# Mutants of a minibinder against a putative haloacid dehalogenase-like hydrolase

The target was a putative haloacid dehalogenase-like hydrolase from Actinomycetes.

Target sequence: MDAVLFDMDGTLVDSERLWGIALAELAVRAGGTLSGAARLAMVGSSMSRSMRIFREDLGQPDRPEAPDVAWLTDRVGELFADGLVWRPGAMELLLAVRDAGIRTALVTSTGRRLVEVALKTLGAENFDVVVCGDEVTTPKPDPEPYRTAAALLGVPISRCVAIEDSPSGLASAVAAGAAVLAVPAELDLPPVDGVHLRSSLVGVDPAFLAGLIRR

Starting minibinder sequence: MNRYIKLRELTPEEYEKAKEEIKEVLEEVPVKNEKGEVLERFFKVLMKDDTVRALWIIKDGKVYLTEPRR

This is the structural model for those sequences.
């Protein structure tokens, strides 16, 4: 095993909850309340698609998008700075991989600006490479983000283990040709050939991860 | 620590009934291996009761649907 490629949101940290808080606050600032159906439709969507859903749900089709995006980015940054929480076992695993002399990357759909805030909690020194969502041409579920990370590390993707919690991240890592450990966060995941499932990262160590490559 | 949403494997009859309750497909993500072979498909669906569910269709024909949790 030459590297471990970590997803961020829902894998290392519990960040989706904080996005939900910020979106609810934005709805109040806009003079409304975001419906449950709209919030659920936004989960995993791009910023652009999420802002269209938001405006439609509030009945404000002429609302300018750019000020809302700017406000959300600032507000989520504040929430990340104050309230990012490690998923169980995530910090222990990241440090154990580093202590074993194994390369690490962070591979996320989140943009660089917010990732820099999250790195204050994660420790920027714990990653040899960071690939952010705004730094690739084709985001997850495309294999590009994971292939980019392996290329920047100078290692073959076939000798990497990717750790993911979501369908689009799973699809990205599998298509890239990495070995995959899935740790479901909000959604359960079915069995998939070539993908290992665990309920959490508690008790996961570098030897367990290395064993996944030969599958 | 506890997952909020569990999957249940559907019988073919249950799947046909579930399809009738889908209002809209919000997202579709195929999971492909590096050779381009589709191993499964993930769908995020809006149901007629206004719940959002995950639906998985596996290469072997098995179908999984999430059940809502409180």

All structures and changes in binding were computed, and none was checked by experiment.

## M1V+I5N

Relative to the starting design, the first incumbent, M1V+I5N was predicted to diminish binding. In the binder's N-terminal loop, Met1 had no steady target contact, whereas Ile5 lay against target Leu187 and shared a backbone hydrogen bond with target Asp188. The mutant could not be placed reliably on the target. Loss of a hydrophobic contact at position 5 was a plausible cause, but the two mutations were not separated.

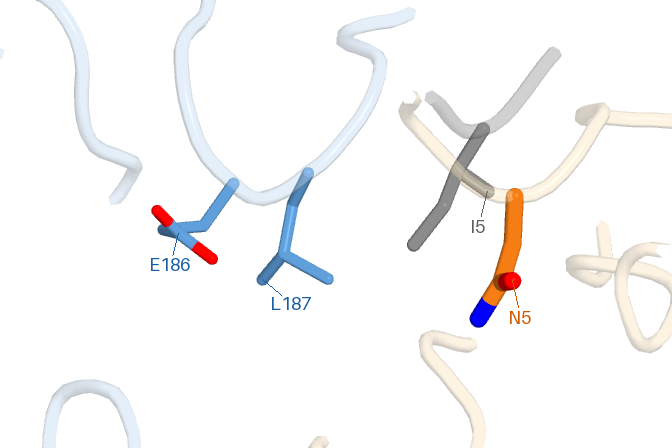
I5N is shown near target Glu186 and Leu187, with the old side chain in gray, the new one in orange and target residues in blue. Dashes in these pictures mark polar contacts in a single prediction; some don't hold up in repeat predictions, and the text doesn't count them.

## F42I

F42I left predicted affinity essentially unchanged and was not retained. On the binder's third strand, Phe42 had touched target Pro167 and Leu187, while Ile42 touched Pro167 and Pro190 in a shifted pose. Binder Glu24 gained a salt bridge to target Arg49, and binder Leu7 traded packing against target Asp188 and Leu189 for Pro191. These gains and losses may have cancelled out.

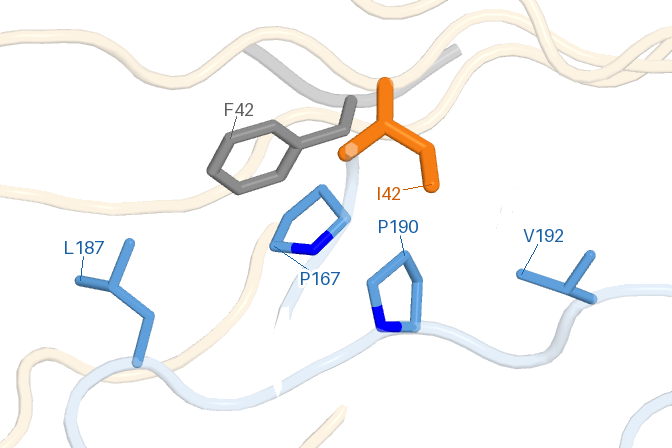
F42I is shown with target Pro167, Leu187, Pro190 and Val192.

## V29F

V29F was predicted to boost binding, and this mutant became the incumbent. Val29, on the binder's second strand, had reached only target Pro141. Phe29 kept that contact and extended to Pro167, Ser168 and Ala171 of a target helix. The broad ring probably covered a surface of compact side chains that valine was too short to span, outweighing a few losses elsewhere, including the backbone hydrogen bond of binder Ile5.

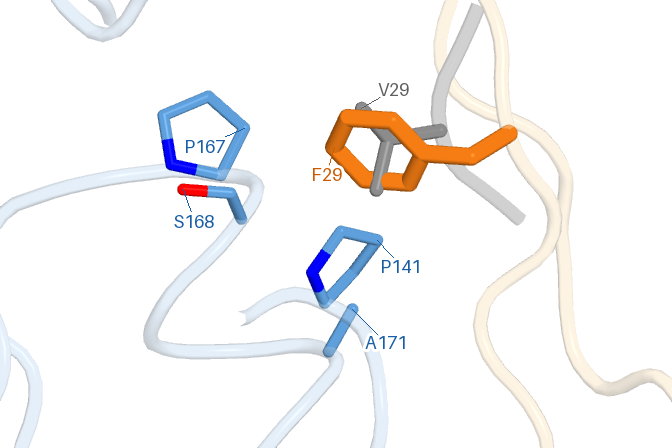
V29F is shown with target Pro141, Pro167, Ser168 and Ala171.

## N33I

Predicted affinity decreased sharply with N33I, which was discarded. Binder Asn33 sat in a loop and only grazed target Val174 and Ala175, yet the mutant yielded no dependable binding pose. Such light contacts did not explain the loss. Asparagine can adopt turn conformations that β-branched isoleucine disfavors, so it may have been shaping the loop.

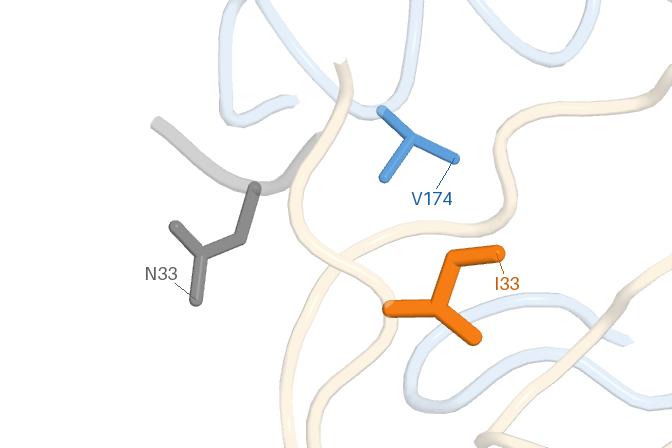
N33I is shown near target Val174, with the mutant laid onto the earlier design's pose.

## W56L

W56L was predicted to diminish binding greatly, so the incumbent stood. From the binder's fourth strand, Trp56 had contacted target Pro167, Leu189 and Pro190, bridging a helix and a loop. With leucine, the complex could not be modelled with confidence. Although also hydrophobic, leucine presumably lacked the reach and flat face that suit an indole to proline rings.

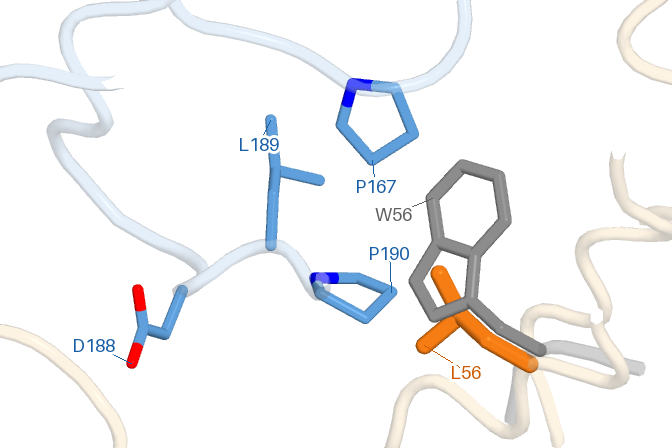
W56L is shown with target Pro167, Asp188, Leu189 and Pro190.

## F42L

F42L caused a large decrease in predicted affinity and was rejected. Binder Leu42 still touched target Pro167, as Phe42 had, but binder Trp56 lost its contacts with target Pro167 and Leu189. New polar links from binder Glu27 to target Arg49 and from binder Lys44 to target Ser45 evidently did not compensate. Position 42 may help to seat Trp56. Since isoleucine had been tolerated, albeit before V29F and in a shifted pose, the loss could not be ascribed simply to removing the ring.

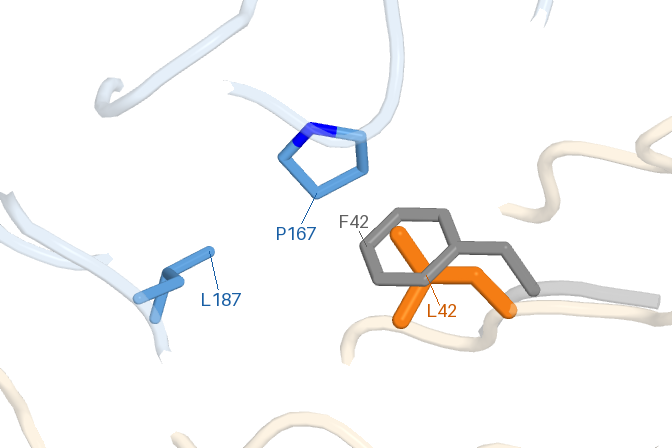
F42L is shown with target Pro167 and Leu187.

## K32L+T66Y

The double mutant K32L+T66Y had lower predicted affinity than the incumbent and was set aside. On the binder's second strand, Leu32 preserved the hydrogen bond of Lys32 to target Ala175, which involved only backbone atoms. On the fifth strand, Thr66 had made no steady contact, and Tyr66 merely brushed target Leu189. Binder Glu24 gained a salt bridge to target Arg52, but binder Trp56 and Val52 parted from target Leu189 and Leu40, respectively. The tyrosine may have disturbed Trp56, although neither mutation was examined alone.

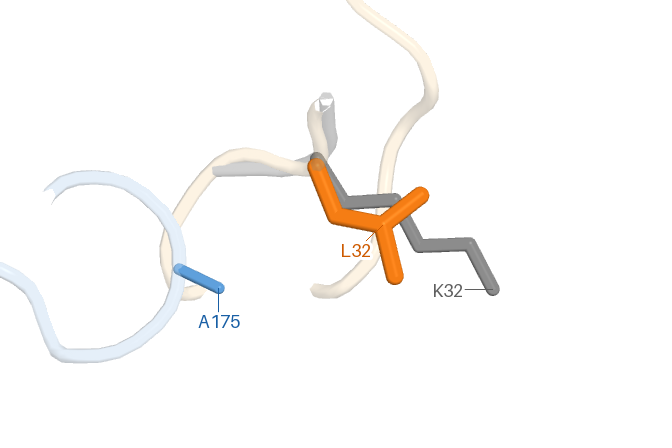
K32L is shown with target Ala175.

## R3L

Predicted affinity increased with R3L, which was carried forward. Arg3, in the binder's N-terminal loop, had no consistent partner, and Leu3 made only glancing contact with target Glu186. Elsewhere, binder Leu39 regained target Val192 and binder Trp56 reached target Leu187. The direct contact explained little, though leucine may have suited the nearby nonpolar target residues Leu40 and Val43 better than a flexible, charged arginine.

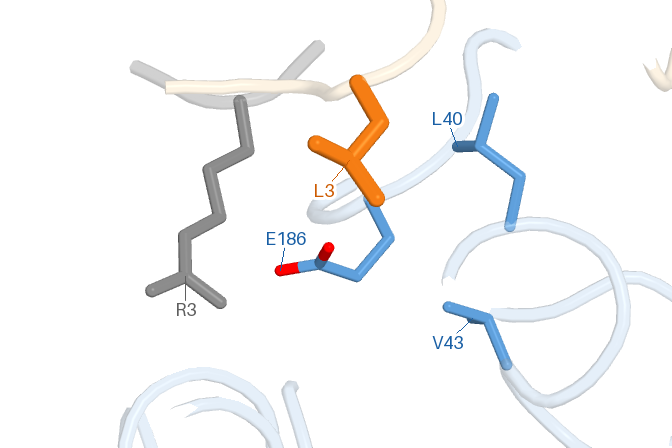
R3L is shown with target Leu40, Val43 and Glu186, with the old binder laid onto the new pose.

## N33F

N33F was predicted to diminish binding severely and was dropped. Binder Asn33 again lay just within reach of target Val174 and Ala175, and its replacement left no reliable pose. Phenylalanine is not β-branched, so branching alone could not account for both results at this position. More likely, the loop depended on the polarity or backbone preferences of asparagine.

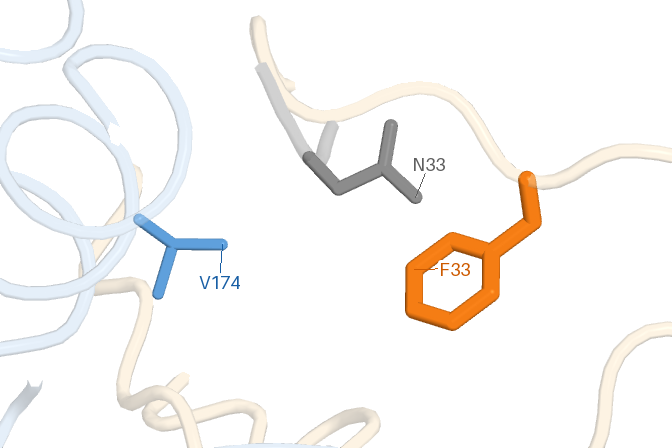
N33F is shown near target Val174, with the mutant superimposed on the earlier design's pose.

## A54Y

With A54Y, predicted affinity decreased steeply, and the incumbent was kept. Ala54, on the binder's fourth strand, had rested against target Leu187. Tyr54 maintained that contact and added a hydrogen bond to the backbone of target Leu40, but binder Trp56 and Leu39 lost touch with target Leu187 and Val192, respectively. The ring probably crowded a space suited to a methyl group, at a cost that the hydrogen bond could not repay.

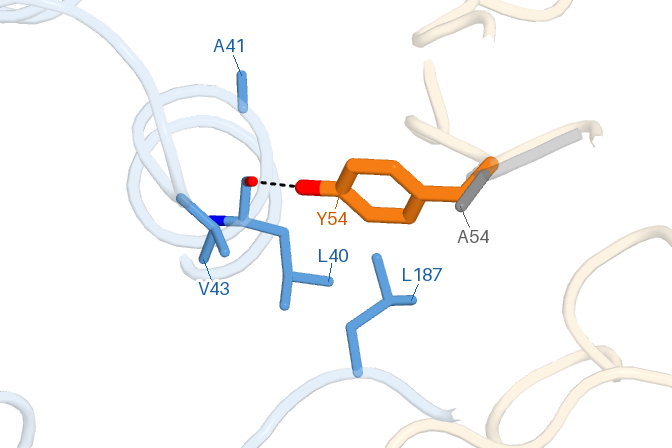
A54Y is shown with target Leu40, Ala41, Val43 and Leu187.

## Y4F+I5G

Y4F+I5G was predicted to boost binding, and both mutations entered the incumbent. In the binder's N-terminal loop, Tyr4 had contacted only target Leu187, whereas Phe4 nestled among target Leu40, Val43 and Leu187. Binder Ile5 no longer had a steady contact in this background, and Gly5 lightly touched target Asp188. Binder Asn2 also gained a hydrogen bond to target Asp188, and binder Leu3 settled against target Glu186. Removing the hydroxyl may have eased burial of the ring, and glycine may have let the loop bend, but their contributions could not be separated.

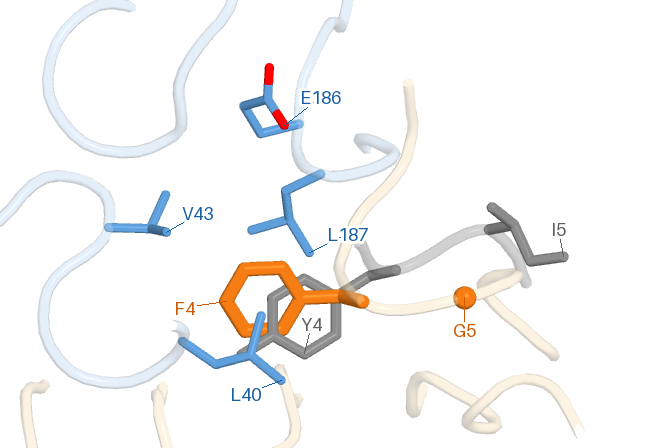
Y4F+I5G is shown with target Leu40, Val43, Glu186 and Leu187.

## N2S

N2S had no appreciable effect on predicted binding and was not adopted. The hydrogen bond from binder Asn2 to target Asp188 gave way to contact between Ser2 and target Glu186, whose backbone also formed a hydrogen bond with that of binder Phe4. One attachment of the loop apparently substituted for another.

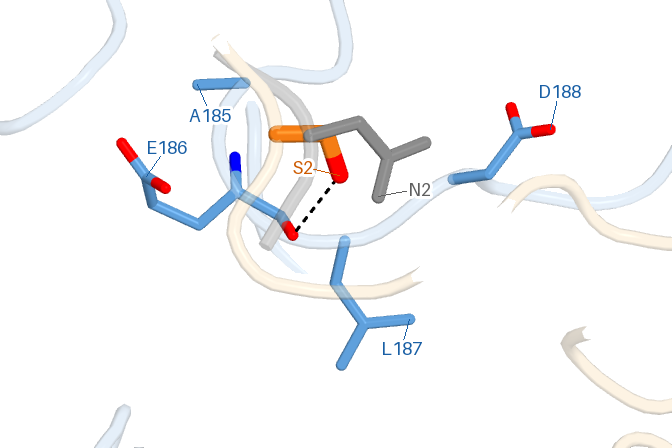
N2S is shown with target Ala185, Glu186, Leu187 and Asp188.

## E40D

Predicted affinity held roughly steady with E40D, leaving the incumbent in place. Glu40, on the binder's third strand, had lain against target Val192, while the shorter Asp40 only skimmed target Pro190 and Val192. Both placed a carboxylate beside a nonpolar patch, which may explain their similar behavior.

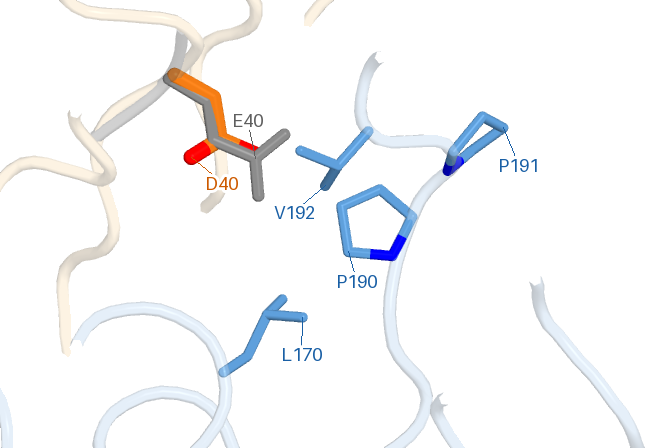
E40D is shown with target Leu170, Pro190, Pro191 and Val192.

## E40A

E40A increased predicted affinity and gave the new incumbent. Binder Ala40 contacted target Val192, as glutamate had. Binder Phe4 gained a backbone hydrogen bond to target Glu186, while binder Asn2, Phe42 and Lys44 lost contacts with target Asp188, Leu187 and Leu40, respectively. Given the neutral result with aspartate, the benefit probably came from removing a charge that was costly to desolvate against this surface.

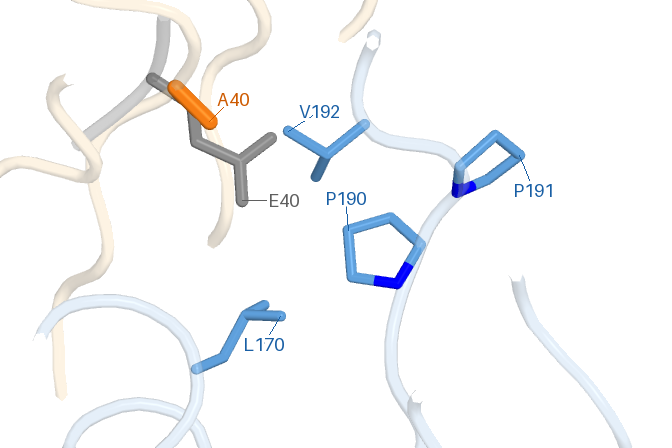
E40A is shown with target Leu170, Pro190, Pro191 and Val192.

## A40L

A40L was predicted to bind about as well as the incumbent, so alanine stayed. Binder Leu40 reached target Pro190 as well as Val192, and the contacts lost with E40A returned, but neighboring binder Leu39 came away from Val192. The extra bulk brought no net gain, suggesting that nonpolar character mattered more here than size.

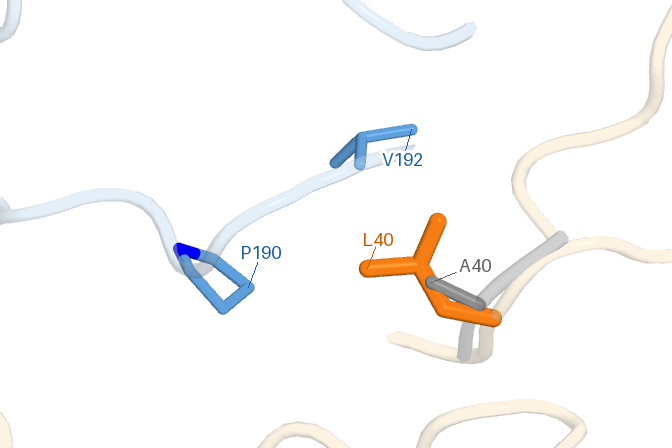
A40L is shown with target Pro190 and Val192.

## M1H

M1H made little difference to predicted affinity and was not kept. At the binder's N-terminus, methionine and histidine each made only marginal contact with target Ala185 and Glu186, consistent with a chain end that contributed little.

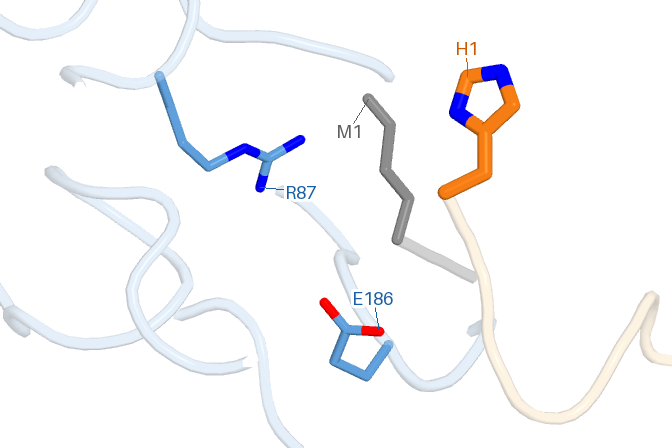
M1H is shown with target Arg87 and Glu186.

## L39V

Predicted binding was similar with L39V, and the incumbent remained. On the binder's third strand, Leu39 had contacted target Val192, whereas Val39 contacted target Asp193. Binder Phe42 also regained target Leu187. This part of the interface seemed to accommodate either aliphatic side chain.

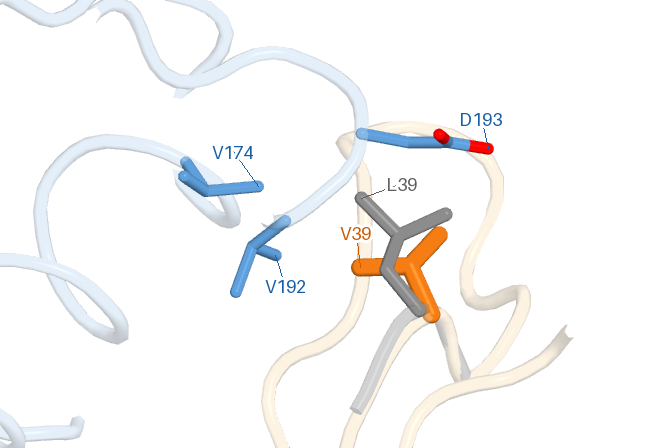
L39V is shown with target Val174, Val192 and Asp193.

## N2L

N2L left predicted affinity about the same and was not carried forward. Binder Asn2 by then only grazed target Ala185, Glu186 and Asp188, while Leu2 lay more closely against the two acidic residues. A hydrophobic side chain presumably gained little from such charged partners.

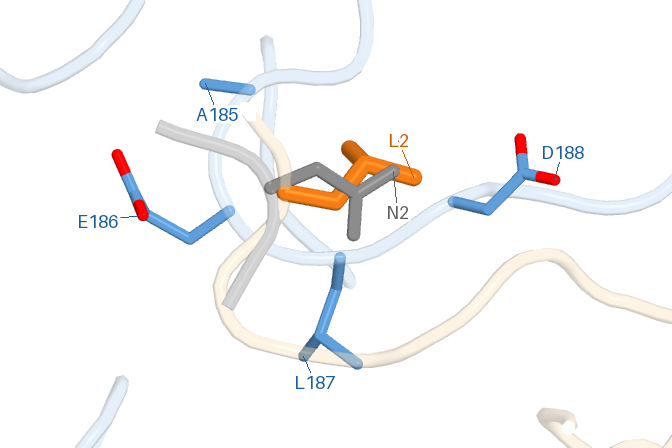
N2L is shown with target Ala185, Glu186, Leu187 and Asp188.

## V29F+R3L+Y4F+I5G+E40A

The best design overall combined V29F+R3L+Y4F+I5G+E40A, and its predicted affinity was far higher than that of the starting design.

Final sequence: MNLFGKLRELTPEEYEKAKEEIKEVLEEFPVKNEKGEVLARFFKVLMKDDTVRALWIIKDGKVYLTEPRR

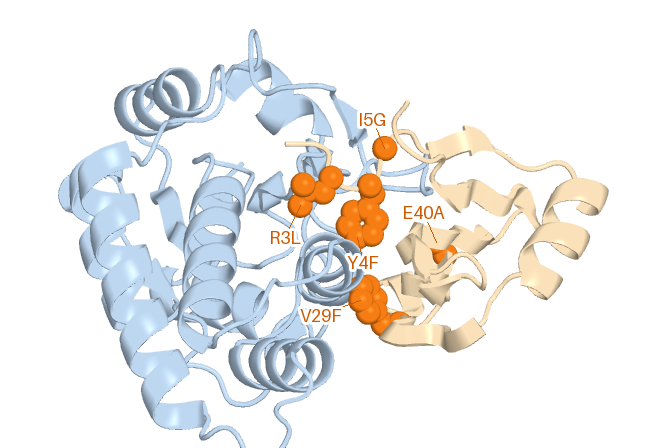
The whole final complex is shown with the target in pale blue, the binder in pale orange and the side chains that differ from the start as orange spheres.

The predictions favored aromatic binder side chains on the target's nonpolar patches. Binder Phe29 covered target Pro141, Pro167, Ser168 and Ala171, and binder Trp56 spanned target Pro167, Leu189 and Pro190, with binder Phe42 alongside. Binder Phe4, introduced together with Gly5, met target Leu40, Val43 and Leu187. Leucine was preferred to arginine at binder position 3, and alanine or leucine to an acidic residue at binder position 40, opposite target Val192. Hydrogen bonds involving the backbone supplemented this packing, linking binder Leu3 and Phe4 to target Glu186, binder Leu7 to target Asp188, binder Lys32 to target Ala175, and binder Lys44 to target Ala41 and Val43.

The substitutions made singly at binder positions 1, 2 and 39 mattered little, while the pairs M1V+I5N and K32L+T66Y were predicted to diminish binding. The predictions most strongly disfavored leucine in place of binder Trp56 or Phe42, a bulky tyrosine in place of the small Ala54, and large hydrophobic replacements for Asn33, even though that loop residue hardly touched the target.